Researcher: The starting design is an 86-residue minibinder against a bacterial acylphosphatase.

Target sequence: MEARAEIIVNGLVQGVGFRYFVYREAQSLGLNGFVKNLYTGEVLTVVEGDKALIEELIKKIKIGPMHASVKNCFVNWQETKNEFDDFNIR

Starting binder sequence: NNNSKIIQELKKEYFKLQSEIDKLLDKMLEKAKKLPKSYHDQVMKYFELFGDISEIYEGGDIEKAIEGLKILIEKAKKFLKEMKSQ

How does the binder sit on the target?

Modeller: The structures and binding effects here are all computed, and would take experiments to confirm. The binder lays its first two helices against the target. On helix 1, Phe15 and Gln18 rest against the target's loop residues His67 and Val16, respectively, while Asp22 and Asp26 form salt bridges with the target's Arg19. Farther along, binder Leu29 meets target Ile89, and binder Lys33 sits near the like charge of target Lys36.

On helix 2, His40 hydrogen-bonds to the backbone of the target's Ile89. Binder Met44 and Phe47 together cover target Arg19, Tyr20, Tyr23 and Ile89. Binder Phe50 lies over target Gly17, and binder Tyr57 and Glu58 reach target Met66.

Researcher: Taking that design as the reference, how does binding shift, if at all, with F15N?

Modeller: Predicted binding doesn't shift appreciably, so the reference stays. The binder's Phe15 ring leans on target His67, whereas Asn15 hydrogen-bonds to it, and binder Tyr57 also comes into contact with that histidine. The new interactions may roughly repay the loss of the ring.

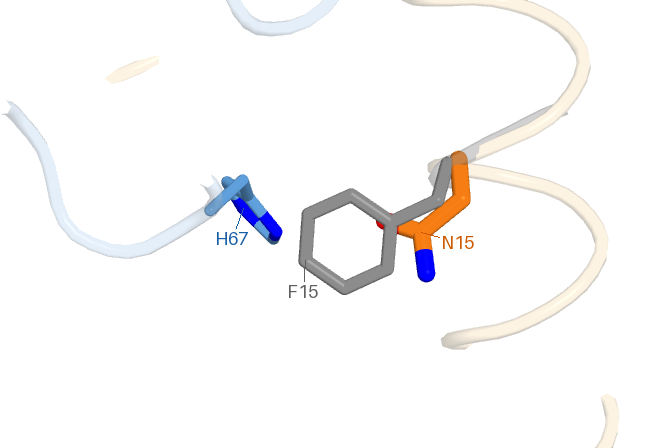
F15N beside target His67, with the old side chain in gray, the new one in orange and the target's residues in blue. In every panel, a dashed line is a polar contact in that particular model; the text goes by what most predictions agree on, which may be fewer bonds.

Researcher: Describe how the D22H candidate binds compared with the reference.

Modeller: It is predicted to bind more weakly. Binder Asp22 sits against target Gly15 and hydrogen-bonds to its backbone, and it holds target Arg19 through a salt bridge and a backbone hydrogen bond. His22 only grazes this region, and binder Phe47 loses contact with target Tyr20. A compact carboxylate probably suits this loop and its neighbouring arginine better than a bulkier, mostly neutral ring.

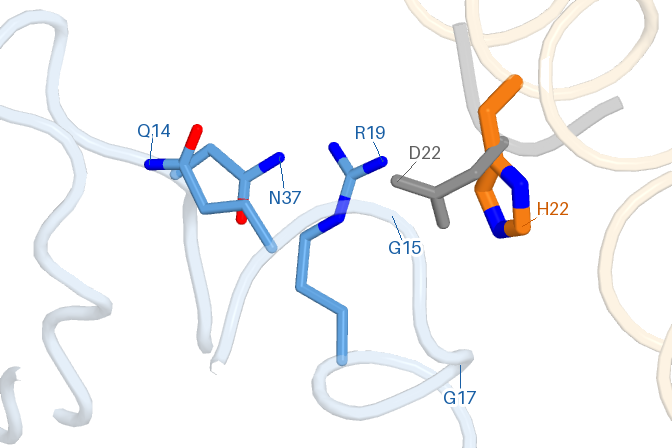
D22H with target Gln14, Gly15, Gly17, Arg19 and Asn37.

Researcher: Does binding rise after D26G?

Modeller: No, in the prediction it falls. Binder Asp26, a helical turn beyond Asp22, pairs with target Arg19 and hydrogen-bonds to target Asn37. Glycine has no side chain to do either, and its flexibility may also loosen helix 1.

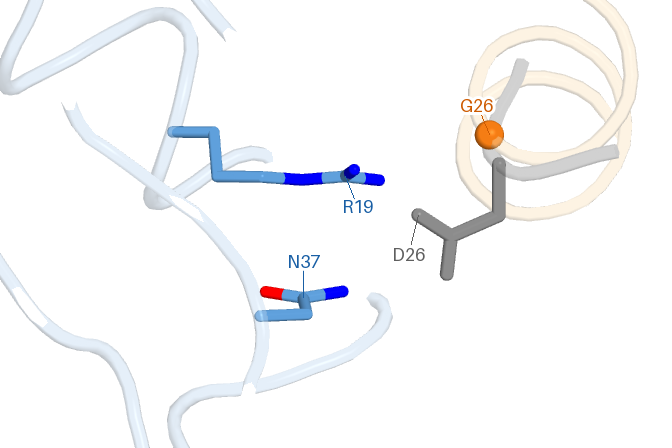
D26G with target Arg19 and Asn37.

Researcher: What is the expected outcome of F47L relative to the reference?

Modeller: Binding is likely to be severely impaired. Binder Phe47 sits among target Arg19, Tyr20 and Ile89, spanning a helix and a strand. With leucine there is no reliable placement of the binder, so new contacts can't be read. My inference is that a smaller hydrophobic side chain can't replace the broad aromatic face.

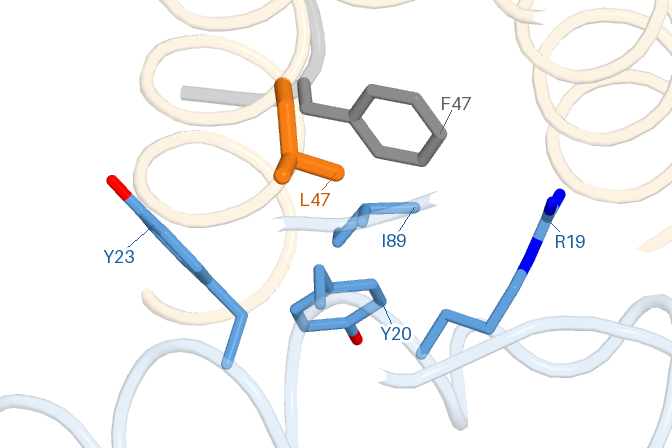
F47L with target Arg19, Tyr20, Tyr23 and Ile89.

Researcher: What does M44F+F50P do to affinity for the target?

Modeller: It sharply reduces predicted affinity. In the reference, binder Met44 lies against target Tyr23 and Ile89, and binder Phe50 covers target Gly17. This candidate has no trustworthy bound arrangement. Proline inside helix 2 is a natural suspect because it interrupts backbone hydrogen bonding, though this pair alone can't separate the swaps.

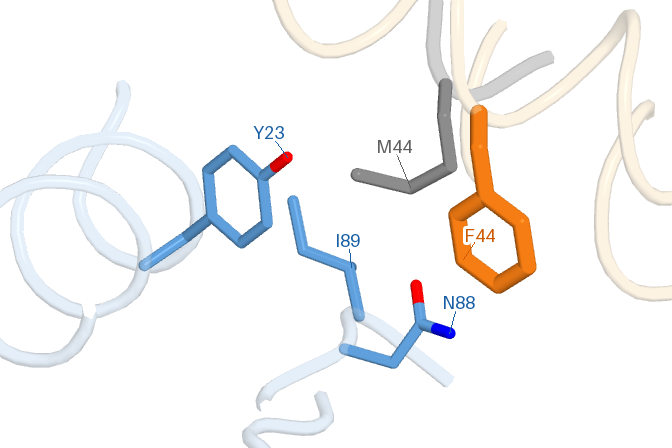
M44F, laid onto the earlier design's pose, with target Tyr23, Asn88 and Ile89.

Researcher: Is M44F+F50T something I'd regret ordering, binding-wise?

Modeller: Not really; computed binding is about unchanged, and the reference stays. Binder Phe44 keeps the contacts with target Tyr23 and Ile89. Binder Thr50 gives up target Gly17, while binder Lys33 is no longer close to target Lys36, so small losses and gains may cancel. Since the previous candidate differs only at position 50, its large drop points to the proline.

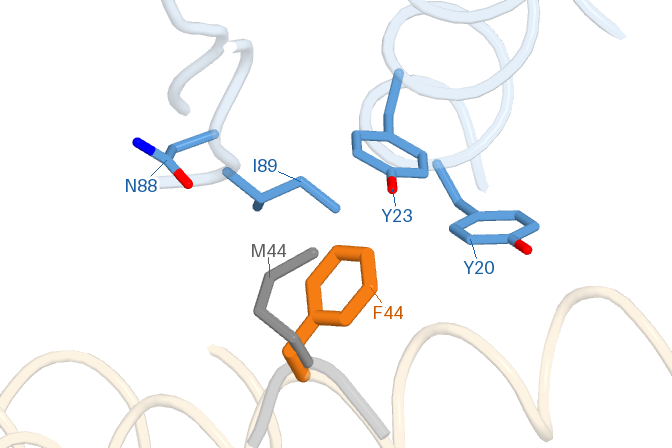
M44F with target Tyr20, Tyr23, Asn88 and Ile89.

Researcher: How does binding shift, if at all, with Q18L?

Modeller: Predicted binding shifts strongly upward, and this candidate becomes the reference. Binder position 18 touches target Val16 before and after, but leucine offers that hydrophobic valine a nonpolar partner in place of an amide, which plausibly explains the gain. Helix 2 also adds contacts, with binder Phe50 reaching target Tyr20 and binder Tyr57 reaching target His67.

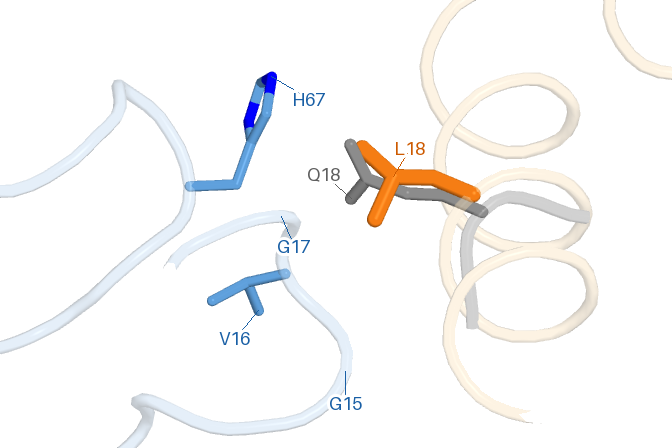
Q18L with target Gly15, Val16, Gly17 and His67.

Researcher: Describe how F47Y+G51Y binds compared with this new reference.

Modeller: It is expected to bind far more weakly. In the reference, binder Phe47 rests on target Tyr20 and Ile89, and binder Gly51 just brushes that tyrosine. The candidate can't be placed with confidence. A large ring replacing glycine may crowd the target's Tyr20, but the added hydroxyl at binder position 47 could also contribute.

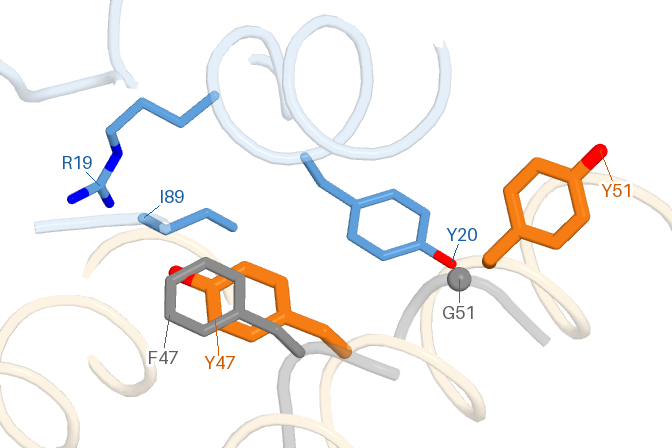
F47Y+G51Y with target Arg19, Tyr20 and Ile89.

Researcher: Does binding rise after H40N?

Modeller: No, modelled binding falls steeply. Binder His40 hydrogen-bonds to the backbone of target Ile89, on a strand, whereas Asn40 makes no lasting contact. Asparagine can form hydrogen bonds too, but it is shorter and probably can't reach. The like charges of binder Lys33 and target Lys36 move apart, which evidently doesn't compensate.

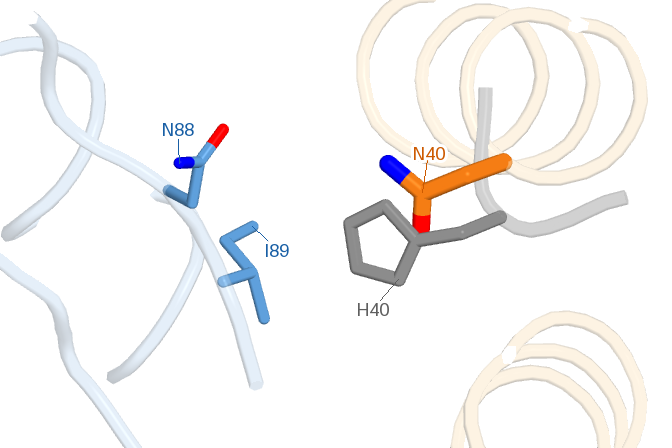
H40N with target Asn88 and Ile89.

Researcher: Give me the expected outcome of L18K+M44I relative to the reference.

Modeller: Binding is likely to be greatly impaired. Binder Lys18 still touches target Val16, and binder Ile44 still touches target Tyr23 and Ile89. Elsewhere, binder Glu48 loses a hydrogen bond to target Tyr20, and binder Tyr57 leaves target His67. A charge beside valine could be costly, as could a rigid, branched isoleucine replacing flexible methionine, but neither swap is isolated.

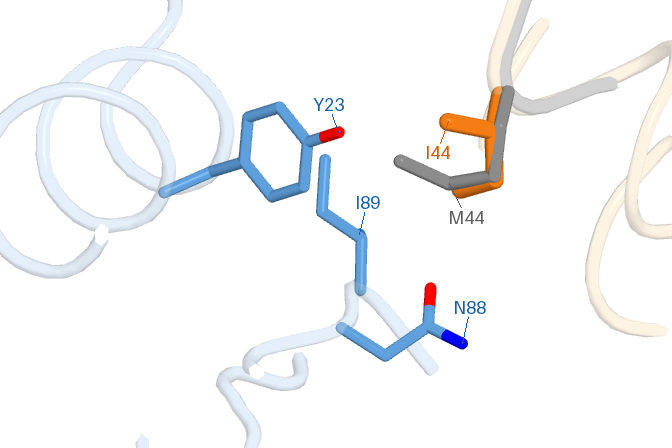
M44I with target Tyr23, Asn88 and Ile89.

Researcher: What does L18I+S19K do to affinity?

Modeller: It reduces the computed affinity. Binder Ile18 meets target Val16 as leucine does, and binder Lys19, like the serine, only skims target Gly15. The contacts don't explain the loss. Isoleucine's different branching or lysine's size and charge might be responsible.

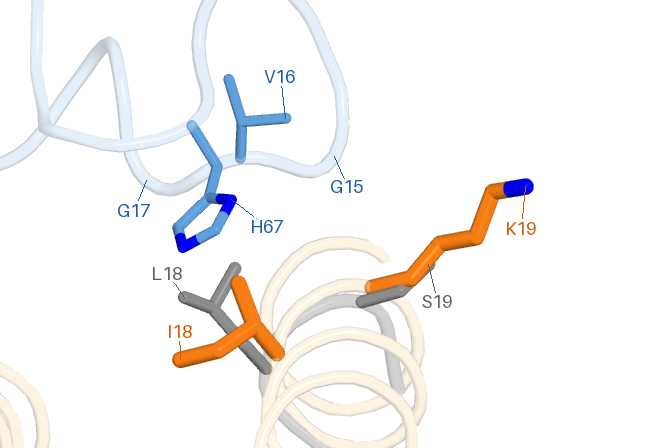
L18I+S19K with target Gly15, Val16, Gly17 and His67.

Researcher: Would I regret ordering L29Y, as far as binding goes?

Modeller: Probably; predicted binding gets much worse. In this reference, binder Leu29 makes only glancing contact with target Arg19, Ile89 and Arg90, yet tyrosine leaves the binder without a dependable pose. There may be too little room for a long, rigid ring, so light contact needn't mean free space.

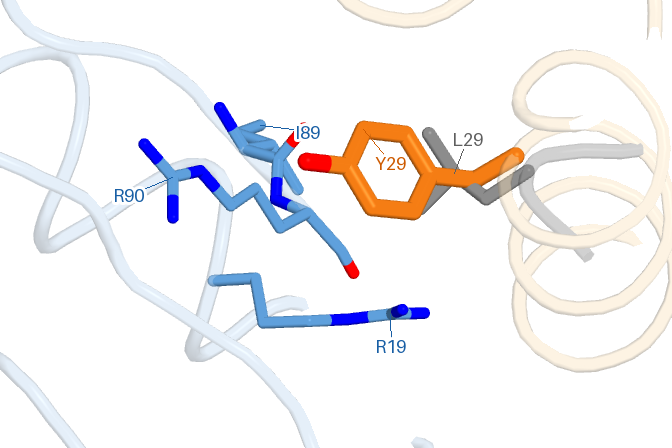
L29Y, laid onto the earlier design's pose, with target Arg19, Ile89 and Arg90.

Researcher: How does binding shift, if at all, with D26G now that the binder carries Leu18?

Modeller: It shifts far downward in the prediction. Here binder Asp26 both lies against target Arg19 and forms a salt bridge with it, while Gly26 hardly reaches it. The swap loses in both backgrounds, suggesting that better packing at binder position 18 doesn't make this aspartate dispensable.

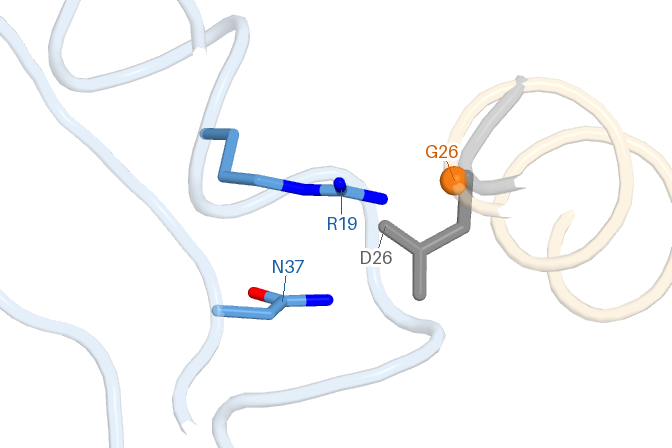
D26G with target Arg19 and Asn37.

Researcher: Describe how S19T+I66V binds compared with the reference.

Modeller: It is predicted to bind more tightly, and becomes the reference, with both swaps joining Q18L. Binder Ser19 scarcely meets target Gly15, but Thr19 hydrogen-bonds to its backbone. Binder Tyr14 and Leu18 also gain contact with target His67. Binder position 66, on helix 3, has no persistent target contact as either residue. Threonine is the more direct explanation, perhaps because its methyl group helps orient the hydroxyl, but an effect of valine on the binder's fold can't be excluded.

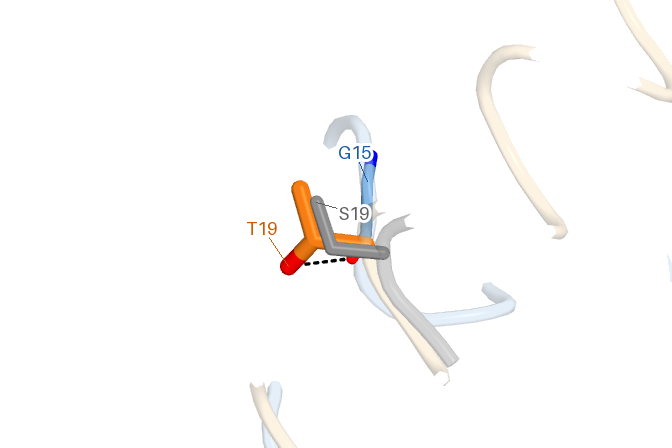
S19T with target Gly15.

Researcher: Does binding rise after T19K+F47Y?

Modeller: No, it is expected to fall a long way. Binder Lys19 loses threonine's hydrogen bond to target Gly15. Binder Tyr47 keeps the ring's contacts with target Tyr20 and Ile89 and adds a hydrogen bond to target Arg19. The lost backbone bond may matter, and the new hydroxyl may cost more to remove from water than it earns. Either swap could contribute.

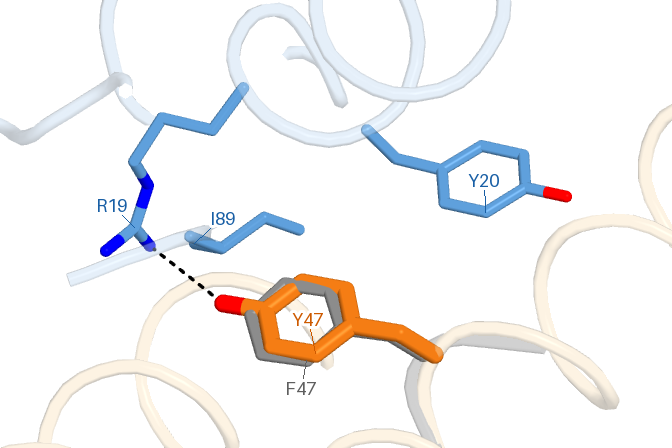
F47Y with target Arg19, Tyr20 and Ile89.

Researcher: What is the expected outcome of F47Y+G51Y on the current reference?

Modeller: Binding is likely to be heavily impaired again. Binder Phe47 starts against target Tyr20 and Ile89, with binder Gly51 at the fringe of Tyr20, and the double tyrosine candidate yields no credible pose. Crowding remains a reasonable guess, without singling out either position.

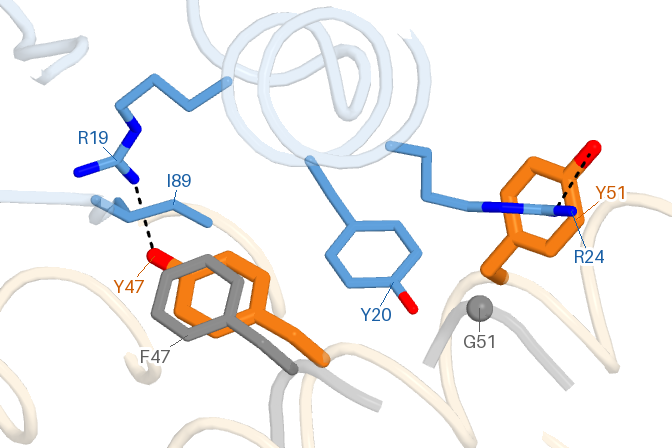
F47Y+G51Y with target Arg19, Tyr20, Arg24 and Ile89.

Researcher: What does F47Y+S54Q do to affinity?

Modeller: It reduces predicted affinity. Binder Tyr47 again stays against target Tyr20 and Ile89 and hydrogen-bonds to target Arg19, while binder position 54 has no stable target contact before or after. The contacts alone don't account for the drop. Every candidate containing F47Y loses, which casts suspicion on the hydroxyl, but that swap never appears alone.

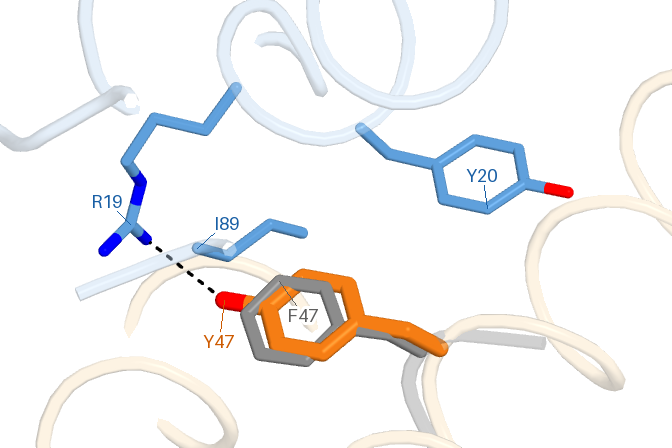
F47Y with target Arg19, Tyr20 and Ile89.

Researcher: Which design comes out best overall?

Modeller: The one carrying Q18L+S19T+I66V. It is predicted to bind far better than the starting design, and its interface is modelled with confidence.

Final binder sequence: NNNSKIIQELKKEYFKLLTEIDKLLDKMLEKAKKLPKSYHDQVMKYFELFGDISEIYEGGDIEKAVEGLKILIEKAKKFLKEMKSQ

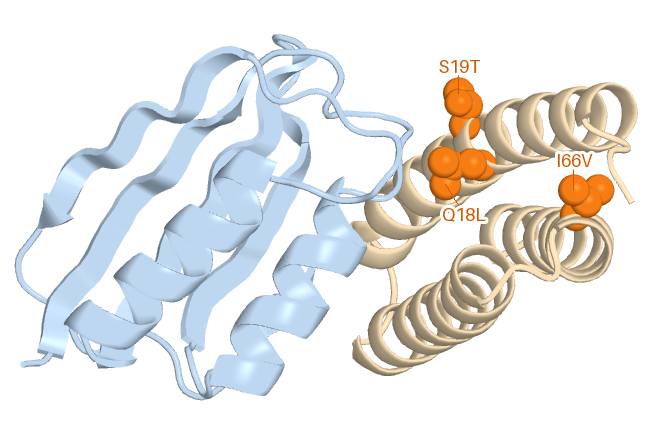
The whole final complex, with the target in pale blue, the binder in pale orange and the side chains changed by Q18L+S19T+I66V as orange spheres.

Researcher: What does this target want from a binder?

Modeller: On the binder's helix 1, the predictions favor leucine at 18 against target Val16 and His67, and aspartates at 22 and 26 around target Arg19. Threonine at 19 adds a hydrogen bond to the backbone of target Gly15, though its benefit is seen only together with I66V.

On helix 2, they favor histidine at 40 to reach the backbone of target Ile89, and phenylalanine at 47 over target Tyr20 and Ile89. Binder Met44 supplies a hydrophobic surface for target Tyr23 and Ile89, and phenylalanine appears tolerated there alongside F50T. Binder position 15 also has some latitude, accepting asparagine.

They disfavor losing either aspartate, shortening binder His40 or Phe47, placing proline at 50, and putting tyrosine at 29. With less certainty, because the swaps come in pairs, they also disfavor lysine at 18 or 19, isoleucine at 18 or 44, and tyrosine at 47 or 51. Overall, they favor keeping the charge pairing with the target's Arg19 and the hydrogen bonds to its backbone, with closely fitting nonpolar side chains around them.